The target was a Roadblock/LAMTOR2 domain-containing protein from Aquificota, with this sequence: MLTPETLEKLVKEFKDIVRTNNLDGLILADVEGLPICSYFQEDMDEETLASAGAAIFSAGLMTVSDAKKRGLDQVVLHSPDGYIIYTQISEDYVLGLISPEDSKLGILRMVIKKVSDIVRELDA

The starting binder was this nanobody, numbered sequentially rather than by an antibody scheme: EVQLVESGGGLVQPGRSLTLSCAASGFTFSLDWVGWYRQAPGKQRELVAAILGRRIKYADSVKGRFTISRDNAKNSIYLQMNSLRPEDTALYYCAALSYRRKETYWGQGTQVTVSS

Predicted starting complex, target first:
């Protein structure tokens, strides 16, 4: 169960991960788009990124189902300036990762797994 | 200034019910996480129930007996306590977190005593 104490810990983990991996930010939202936890290197609109991430992931789930696929691992938005990656953690959360252009997708997937494990542990 | 004020505590017999209320005031932002904690004499404070967005969680010891709810229009948080047991005796605290403010707010507590 996420609590005020575990959310404080999660923000600190997000800050460390963002800085250590040279990311632009991390955001955790529920599947309805409520922002729960974030850390950004620059000022970004947390509410918009959370709500858009939930909507984009939901649309991706419907699309893969219509294409006869058995689920969705992640949605990658590739901009000339970098990546935004949305993934689901359990049935409850959507994680957004924002990175610069020079990031390698393989490394970003490992960071996403690390963050997902931390969220699951603190939510337990 | 943000205030959380609990009410509805009291002395009740085992098997009876109580409803706790928490009135929140003094803010112009949303409370993203709301919950009830309790602390029995000589014990650690424990989380009883919480709402985070659409998600609701309960401590195992109260699951099926207690129900948390909130009414955003009234800025109020409720704990319906059914089938009360002597081990539910505690000081019950309302708590809320504003993500925007990065702050947790606490009420003063309301005493619930379950005794024959």
């Amino acid at each position: 169960m996420l609590t005020p104490e575990t959310l404080e810990k999660l923000v600190k983990e997000f800050k460390d991960i963002v800085r250590t991996n040279n990311l632009d930010g991390l955001i955790l939202a529920d599947v309805e788009g409520l922002p729960i936890c974030s850390y950004f290197q620059e000022d970004m609109d947390e509410e918009t990124l959370a709500s858009a991430g939930a909507a984009i992931f939901s649309a991706g789930l419907m699309t893969v189902s219509d294409a006869k696929k058995r689920g969705l691992d992640q949605v990658v938005l590739h901009s000339p300036d970098g990546y935004i990656i949305y993934t689901q953690i359990s049935e409850d959360y959507v994680l957004g990762l924002i990175s610069p252009e020079d990031s390698k997708l393989g490394i970003l997937r490992m960071v996403i797994k690390k963050v997902s494990d931390i969220v699951r542990e603190l939510d337990a | 200034e943000v205030q959380l004020v609990e009410s509805g505590g009291g002395l009740v017999q085992p098997g009876r019910s109580l409803t706790l209320s928490c009135a929140a005031s003094g803010f112009t932002f949303s409370l993203d996480w709301v919950g009830w904690y309790r602390q029995a004499p000589g014990k650690q404070r424990e989380l009883v129930a919480a709402i985070l967005g659409r998600r609701i969680k309960y401590a195992d010891s109260v699951k099926g007996r207690f129900t948390i709810s909130r009414d955003n229009a009234k800025n109020s948080i409720y704990l319906q306590m059914n089938s009360l047991r002597p081990e539910d005796t505690a000081l019950y605290y309302c708590a809320a977190l504003s993500y925007r403010r990065k702050e947790t707010y606490w009420g003063q507590g309301t005493q619930v005593t379950v005794s024959s």

All structures and effects on binding described here were computer predictions, and none was measured.

The first mutant changed three residues in the nanobody's CDR2 loop: arginine 54 to tyrosine, arginine 55 to serine and lysine 57 to tyrosine. It was predicted to bind far more weakly than the starting design, which remained the current lead. Arg54 had formed a salt bridge with the target's Glu32, Arg55 had paired with Asp92 and Asp123 and hydrogen-bonded to Tyr93, and Lys57 had rested against Met1. The mutant could not be placed reliably, plausibly because it had shed three positive charges beside an acidic surface.

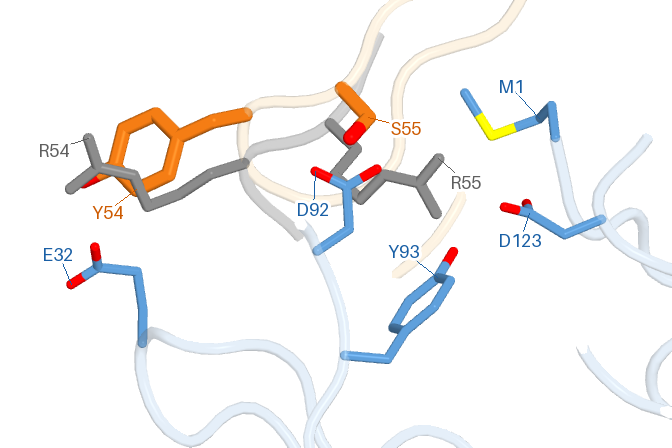
Arginine 54 to tyrosine and arginine 55 to serine, with old side chains in gray, new ones in orange, and target residues, including Glu32, Asp92 and Asp123, in blue. Each close-up shows one of several predicted models, with close polar atoms joined by dashes; the text follows the consensus of the predictions, so the two can differ.

Changing glycine 53 to arginine, in the same loop, was predicted to strengthen binding. Glycine, having no side chain, had only grazed the target's Asp30 and Leu34. Arginine made a salt bridge with the first and packed against the second, which suited its charged tip and hydrocarbon stem. These gains apparently outweighed a few lost contacts with target Leu2 and Tyr93, and the mutant became the current lead.

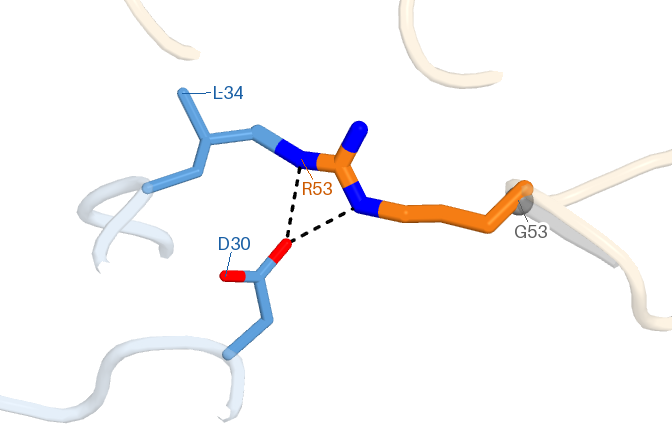
Glycine 53 to arginine beside target Asp30 and Leu34, with the old binder laid onto the new pose.

Next came isoleucine 51 to alanine and arginine 54 to glutamate in CDR2, with leucine 97 to asparagine in CDR3. The modelled interaction got weaker. Position 51 hardly met the target in either form. Glu54 lost the salt bridge to the target's like-charged Glu32, while polar Asn97 kept leucine's contact with target Pro4 but lost Leu7. Either loss could have contributed, and the current lead stood.

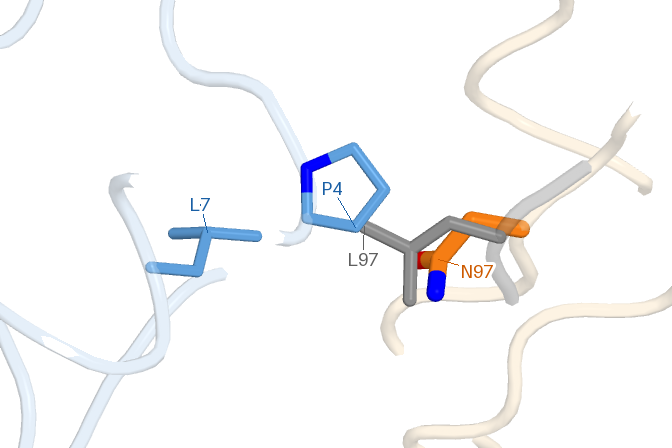
Leucine 97 to asparagine, with target Pro4 and Leu7.

A mutant combining aspartate 32 to phenylalanine in CDR1 with lysine 102 to histidine and threonine 104 to serine in CDR3 came out far behind in the prediction. In the current lead, Asp32 touched the target's Leu34, Lys102 paired with its Glu46, and Thr104 lay against its Pro4. A shorter, mostly neutral histidine would struggle to keep that salt bridge, but without a dependable pose the cause stayed uncertain.

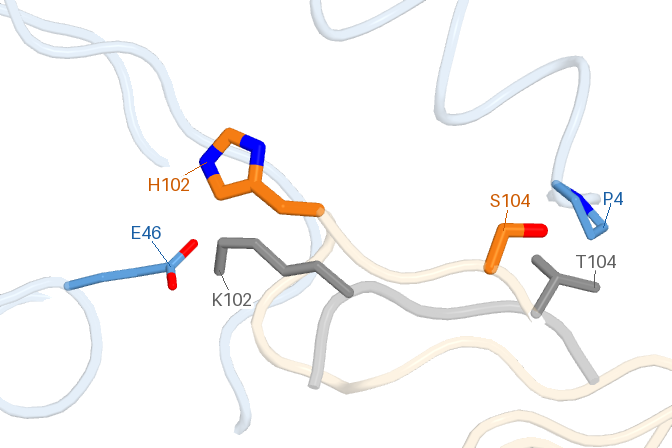
Lysine 102 to histidine and threonine 104 to serine, with target Glu46 and Pro4.

Together, arginine 53 to tryptophan, arginine 54 to histidine and, in CDR3, tyrosine 99 to serine were predicted to destabilize the complex severely. The arginines had held the target's Asp30 and Glu32, and Tyr99 had covered its Leu7, Leu34 and Ile36. No convincing bound arrangement emerged, perhaps because charge pairing and hydrophobic cover were removed at once.

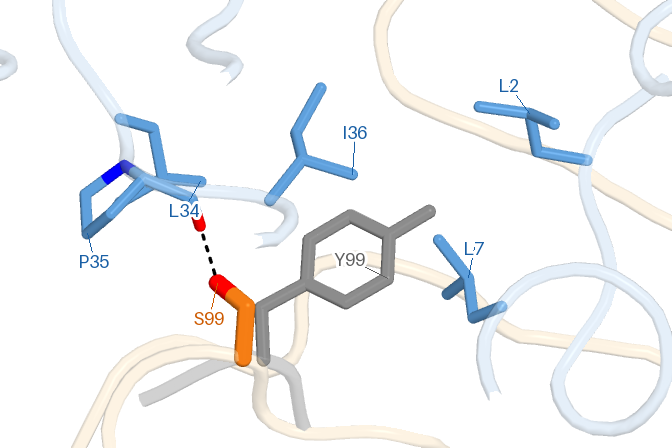
Tyrosine 99 to serine near target Leu7, Leu34 and Ile36.

With leucine 52 to tyrosine in CDR2 and threonine 104 to alanine in CDR3, the nanobody was predicted to bind more tightly. Tyr52 kept leucine's contact with the target's Met1 and added a hydrogen bond to Asp30, something a leucine side chain cannot offer. Ala104 still lay against target Pro4. Elsewhere, the binder's Tyr99 gained a hydrogen bond to the backbone of target Leu2, while Arg53 slipped off target Leu34. The new hydrogen bonds were a plausible explanation, though neither mutation was tested alone. Both entered the current lead.

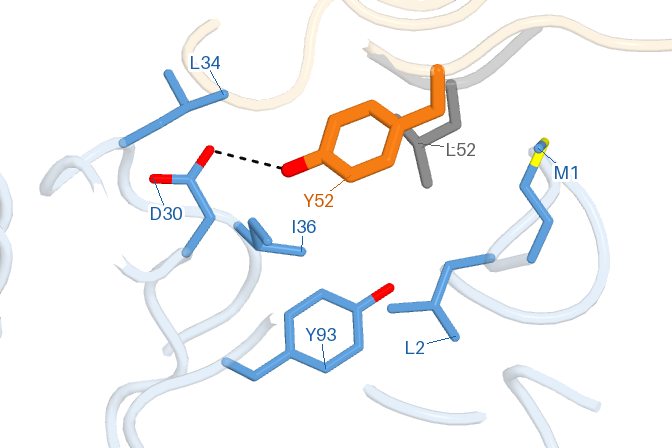
Leucine 52 to tyrosine, with target residues including Met1, Asp30 and Ile36.

Tryptophan 33 to threonine in CDR1, paired with lysine 102 to tyrosine, was predicted to weaken binding greatly. Trp33 had spread across Met1, Thr3 and Pro4 at the target's N-terminus, and Lys102 had supplied a charge opposite its Glu46. Threonine offered much less surface and tyrosine no charge. Either might have mattered, but the mutant's position was too uncertain to tell.

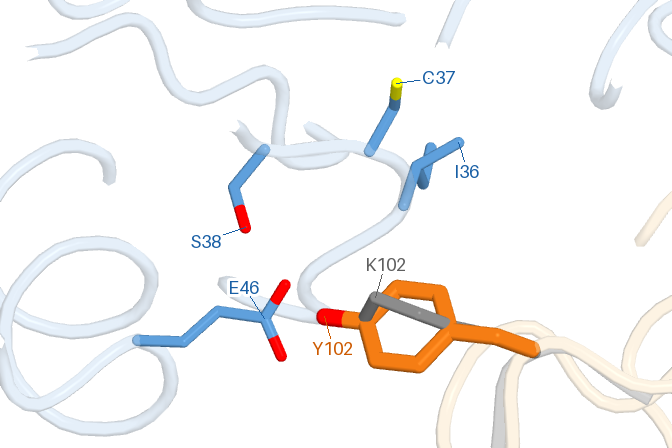
Lysine 102 to tyrosine near target Ser38 and Glu46, with the mutant laid onto the earlier design's pose.

Two CDR3 neighbours then changed, tyrosine 99 to valine and arginine 100 to valine, and the modelled interaction became much weaker. Tyr99 had bonded to the backbone of the target's Leu2 and leaned on Leu7 and Ile36, while Arg100 had formed a salt bridge with target Glu47. Short, nonpolar valines could supply neither the reach nor the polar groups, which may explain why no reliable pose was found.

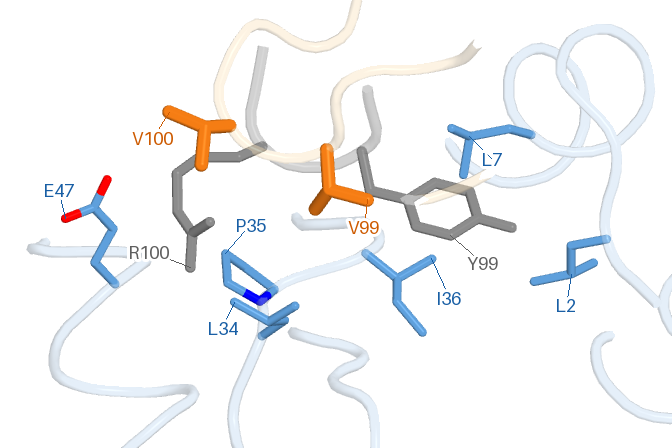
Tyrosine 99 to valine and arginine 100 to valine near target Leu2, Leu7, Ile36 and Glu47.

The mutant carrying arginine 55 to serine, lysine 57 to asparagine and tyrosine 99 to proline fell far behind the current lead in the prediction. It gave up the arginine that engaged the target's Asp92, Asp123 and Tyr93, the lysine that bonded to the backbone of its Ala124, and the ring over its Leu7 and Ile36. Proline may also have distorted CDR3. With no trustworthy complex to inspect, these possibilities could not be separated.

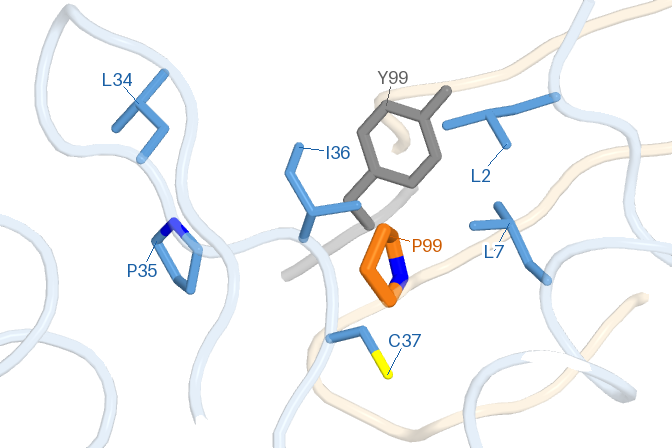
Tyrosine 99 to proline, with target residues including Leu2, Leu7 and Ile36.

Aspartate 32 to asparagine and tryptophan 33 to valine in CDR1, along with leucine 97 to phenylalanine in CDR3, were predicted to strengthen binding greatly. Leu97 had reached only the target's Pro4 and Leu7, whereas the broader phenylalanine also reached Glu8 and Val11 along the same helix, plus Cys37. Val33 kept target Thr3 and Pro4 and traded Met1 for Leu7. Asn32 made no consistent contact.

The binder's framework Tyr37 also shifted its contacts, packing against target Pro4 and bonding to Thr3 and the backbone of Glu5 in place of the Glu5 side chain. Its Arg55 lost the bridge to target Asp123, and its Tyr99 the bond to target Leu2. On balance, a smaller residue at 33 and a larger one at 97 seemed to fit the target's N-terminal helix better. All three mutations were carried forward.

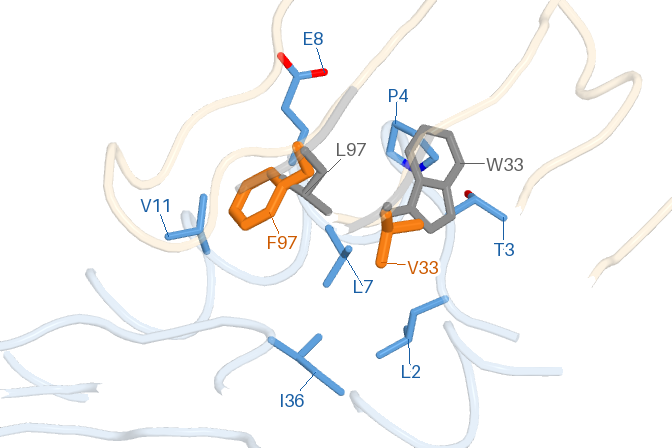
Leucine 97 to phenylalanine and tryptophan 33 to valine near target Pro4, Leu7, Glu8 and Val11, with the old binder laid onto the new pose.

On its own, lysine 102 to arginine left predicted binding about the same. Both side chains hydrogen-bonded to the target's Ser38 and paired with Glu46, and the packing merely moved from target Tyr39 to Phe40. One long, positive residue apparently served as well as the other, so the current lead was kept.

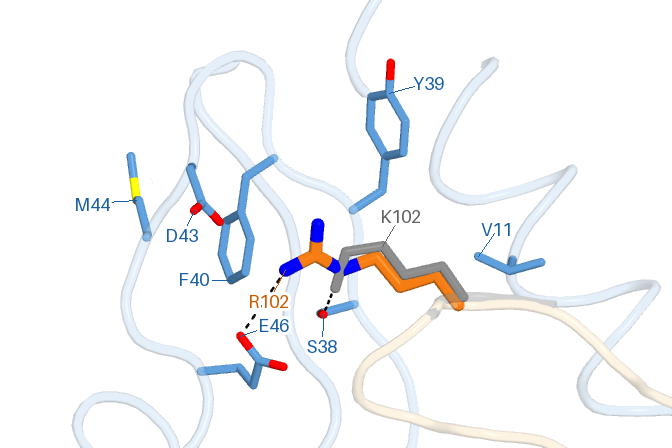
Lysine 102 to arginine beside target Ser38, Tyr39, Phe40 and Glu46.

When lysine 102 to arginine was joined by glutamate 103 to lysine, the mutant came out roughly level in the prediction and was not adopted. Arg102 held the target's Ser38 and Glu46 and added contacts with Val11 and the Ser38 backbone, while the binder's Ala50 lost touch with target Thr3. Position 103 had no lasting partner with either charge, probably why the reversal was tolerated.

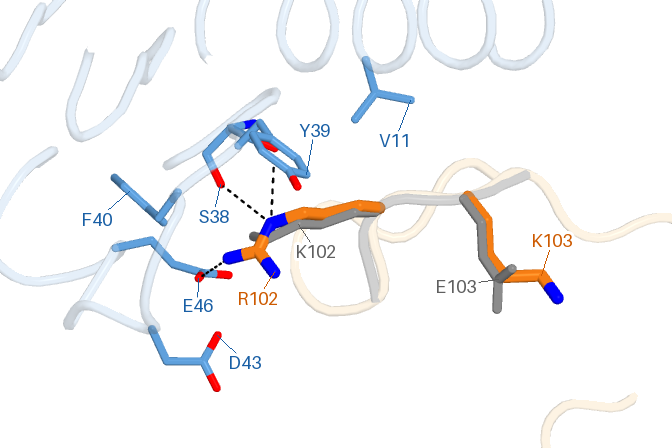
Lysine 102 to arginine and glutamate 103 to lysine near target Val11, Ser38 and Glu46.

Isoleucine 56 to threonine in CDR2, combined with lysine 102 to arginine and glutamate 103 to lysine, made little difference to the modelled interaction. Residue 56 only brushed the target's Met1 either way, and Lys103 scarcely reached its Glu8. The backbone of the binder's Ala104 gained a hydrogen bond to that glutamate, but Phe97 lost target Cys37. Such small exchanges seemed to cancel, and the current lead stayed.

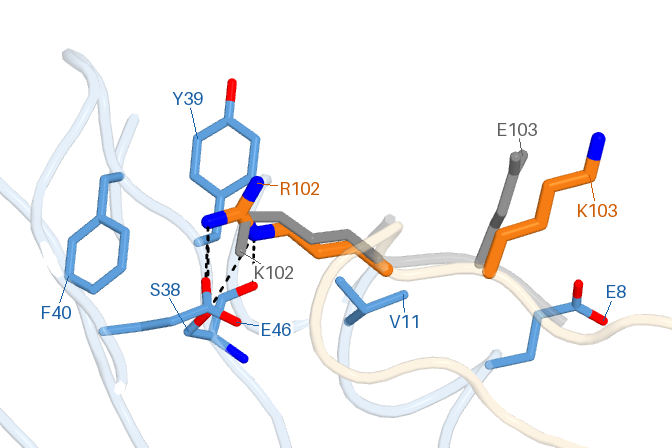
Lysine 102 to arginine and glutamate 103 to lysine, with target residues including Glu8, Ser38 and Glu46.

Changing valine 33 to tryptophan, which restored the starting residue, was predicted to destabilize the complex sharply. Valine had sat against the target's Thr3, Pro4 and Leu7. Tryptophan kept Leu7 but otherwise met Met1, Leu2 and Ile36. The effect spread to CDR2, where Tyr52 lost its packing against target Asp30 and Ile36, and Arg54 its salt bridge to target Glu32. This single mutation isolated position 33 and suggested that, with Asn32 and Phe97 present, the bulky ring kept neighbouring residues from seating well.

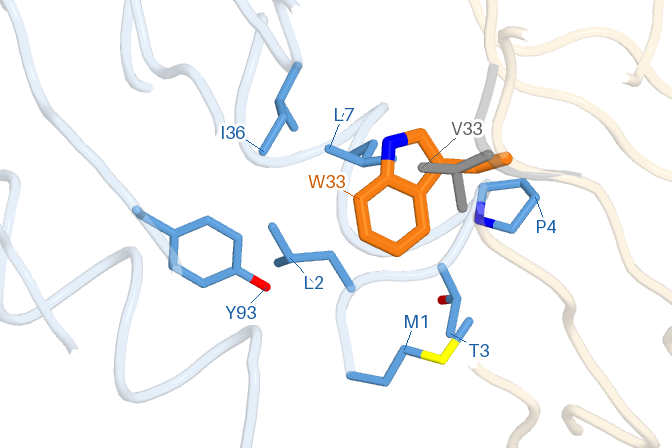
Valine 33 to tryptophan among target Met1, Leu2, Thr3, Pro4, Leu7 and Ile36.

A mutant with valine 34 to methionine in CDR1, lysine 102 to arginine and glutamate 103 to lysine was predicted to bind about as tightly as the current lead, and did not replace it. Met34, like valine, made only glancing contact with the target's Pro4. Arg102 again engaged target Val11, Ser38 and Glu46, and Lys103 stayed peripheral. The binder's Leu31 and Ala104 picked up contacts with target Leu34 and Glu8, respectively, while Phe97 let go of target Cys37.

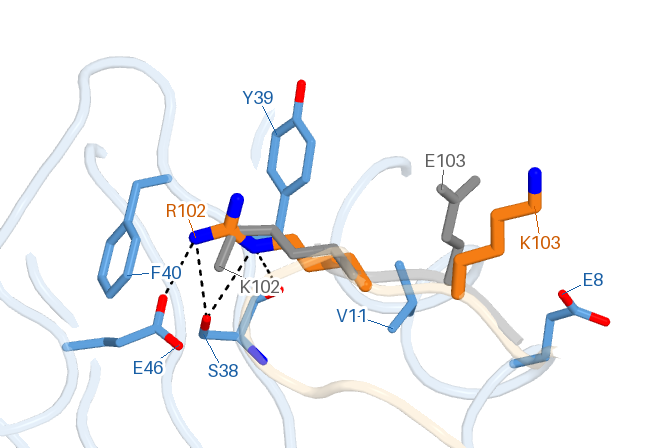
Lysine 102 to arginine and glutamate 103 to lysine beside target Glu8, Val11, Ser38 and Glu46.

Tyrosine 52 to phenylalanine left the modelled interaction essentially unchanged. Removing the hydroxyl cost the hydrogen bond to the target's Asp30, but the ring still lay against Asp30 and Ile36 and now reached Leu34. The binder's Arg55 also regained its bridge to target Asp123. At this stage the hydrogen bond therefore looked dispensable so long as the ring remained. The current lead retained tyrosine.

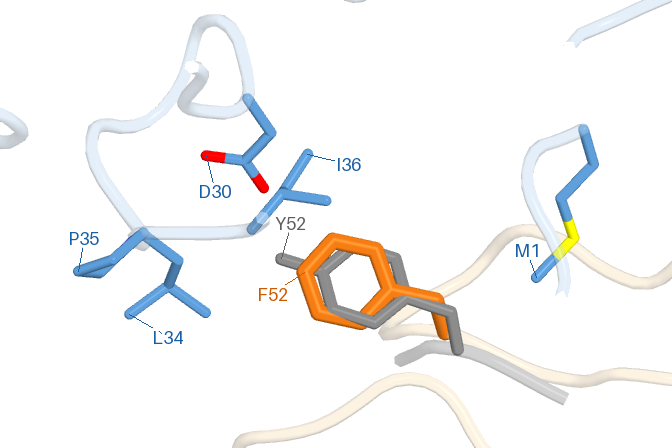
Tyrosine 52 to phenylalanine beside target Asp30, Leu34 and Ile36.

Glycine 35 to arginine in CDR1, with isoleucine 51 to threonine and arginine 53 to lysine in CDR2, was predicted to weaken binding drastically. Arg53 had bridged both Asp30 and Glu32 of the target, which lysine's smaller charged group might not manage. Gly35 and Ile51 had only skimmed target Pro4 and Met1, but there may have been no room for an arginine at 35. The mutant had no well-defined pose, so both ideas remained guesses.

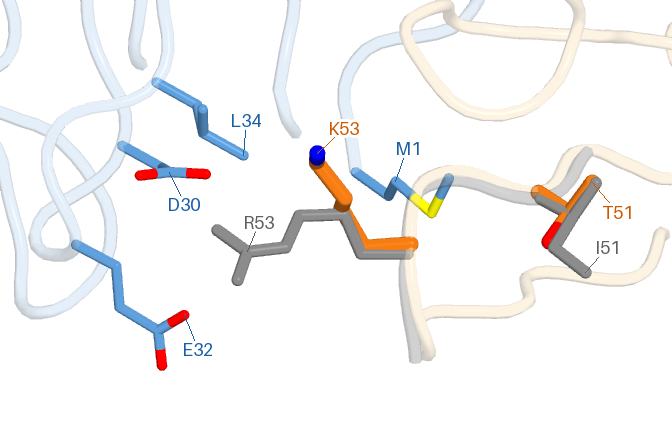
Arginine 53 to lysine and isoleucine 51 to threonine near target Met1, Asp30, Glu32 and Leu34, with the mutant laid onto the earlier design's pose.

Phenylalanine 29 to serine and valine 34 to methionine in CDR1, together with lysine 102 to arginine, came out ahead in the prediction, and all three were kept. Position 29 had no stable target contact before or after, and Met34 remained marginal. Arg102 touched the target's Val11 and bonded to both side chain and backbone of Ser38, but lacked the bridge to Glu46. The binder's Asn32 gained hydrogen bonds to the backbone of target Pro35 and Ile36, and Ala104 gained contact with target Pro4, while the binder's Arg53, Phe97 and Tyr99 each lost some packing. Since Met34 and Arg102 had appeared together without benefit, Ser29 may have helped by letting CDR1 settle differently. It was never tested alone, however, and the mutated residues' own contacts did not explain the gain.

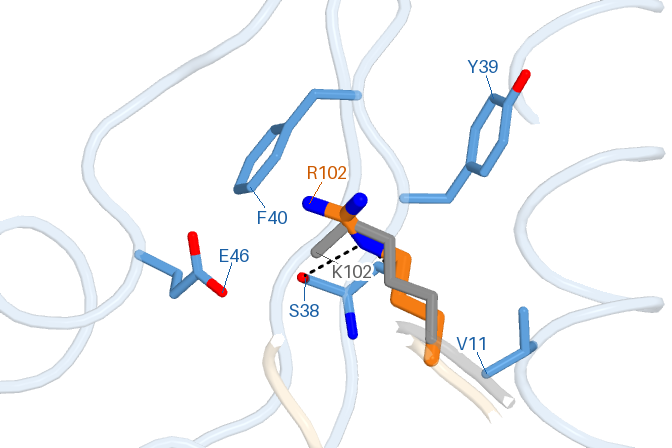
Lysine 102 to arginine, with target residues including Val11, Ser38 and Glu46.

That mutant was the best design overall, predicted to bind far more tightly than the start, with a confidently modelled interface. Its sequence was: EVQLVESGGGLVQPGRSLTLSCAASGFTSSLNVMGWYRQAPGKQRELVAAIYRRRIKYADSVKGRFTISRDNAKNSIYLQMNSLRPEDTALYYCAAFSYRRREAYWGQGTQVTVSS

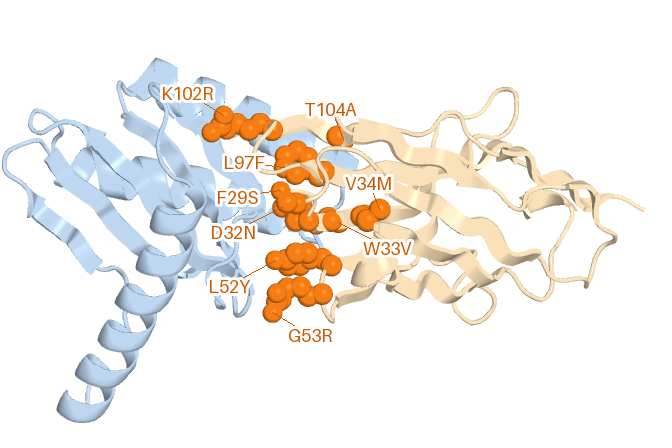
The whole final complex, with the target in pale blue, the binder in pale orange, and side chains that differ from the start as orange spheres.

Taken together, the predictions favored long, positive side chains facing the target's acidic residues. The binder's Arg53 and Arg54 served the target's Asp30 and Glu32 patch, Arg55 paired with target Asp92 and Asp123, and Arg100 with target Glu47. Near target Ser38, either lysine or arginine suited position 102. Every mutant that removed one of these charges fell behind, although each carried other mutations too.

Against the target's N-terminal helix, around Pro4, Leu7 and Val11, the predictions favored hydrophobic residues of matched size: a compact valine at 33 and a broad phenylalanine at 97, supported by the binder's Tyr37 and Ala104. They also favored an aromatic ring at 52, with or without a hydroxyl, and keeping Tyr99, while Asn32 offered hydrogen bonds to the target's backbone. Binder positions 34, 56 and 103 tolerated the changes tried. The things to avoid, by these predictions, were stripping positive charge from the contacting loops, shrinking Tyr99, and putting tryptophan at 33 alongside Phe97.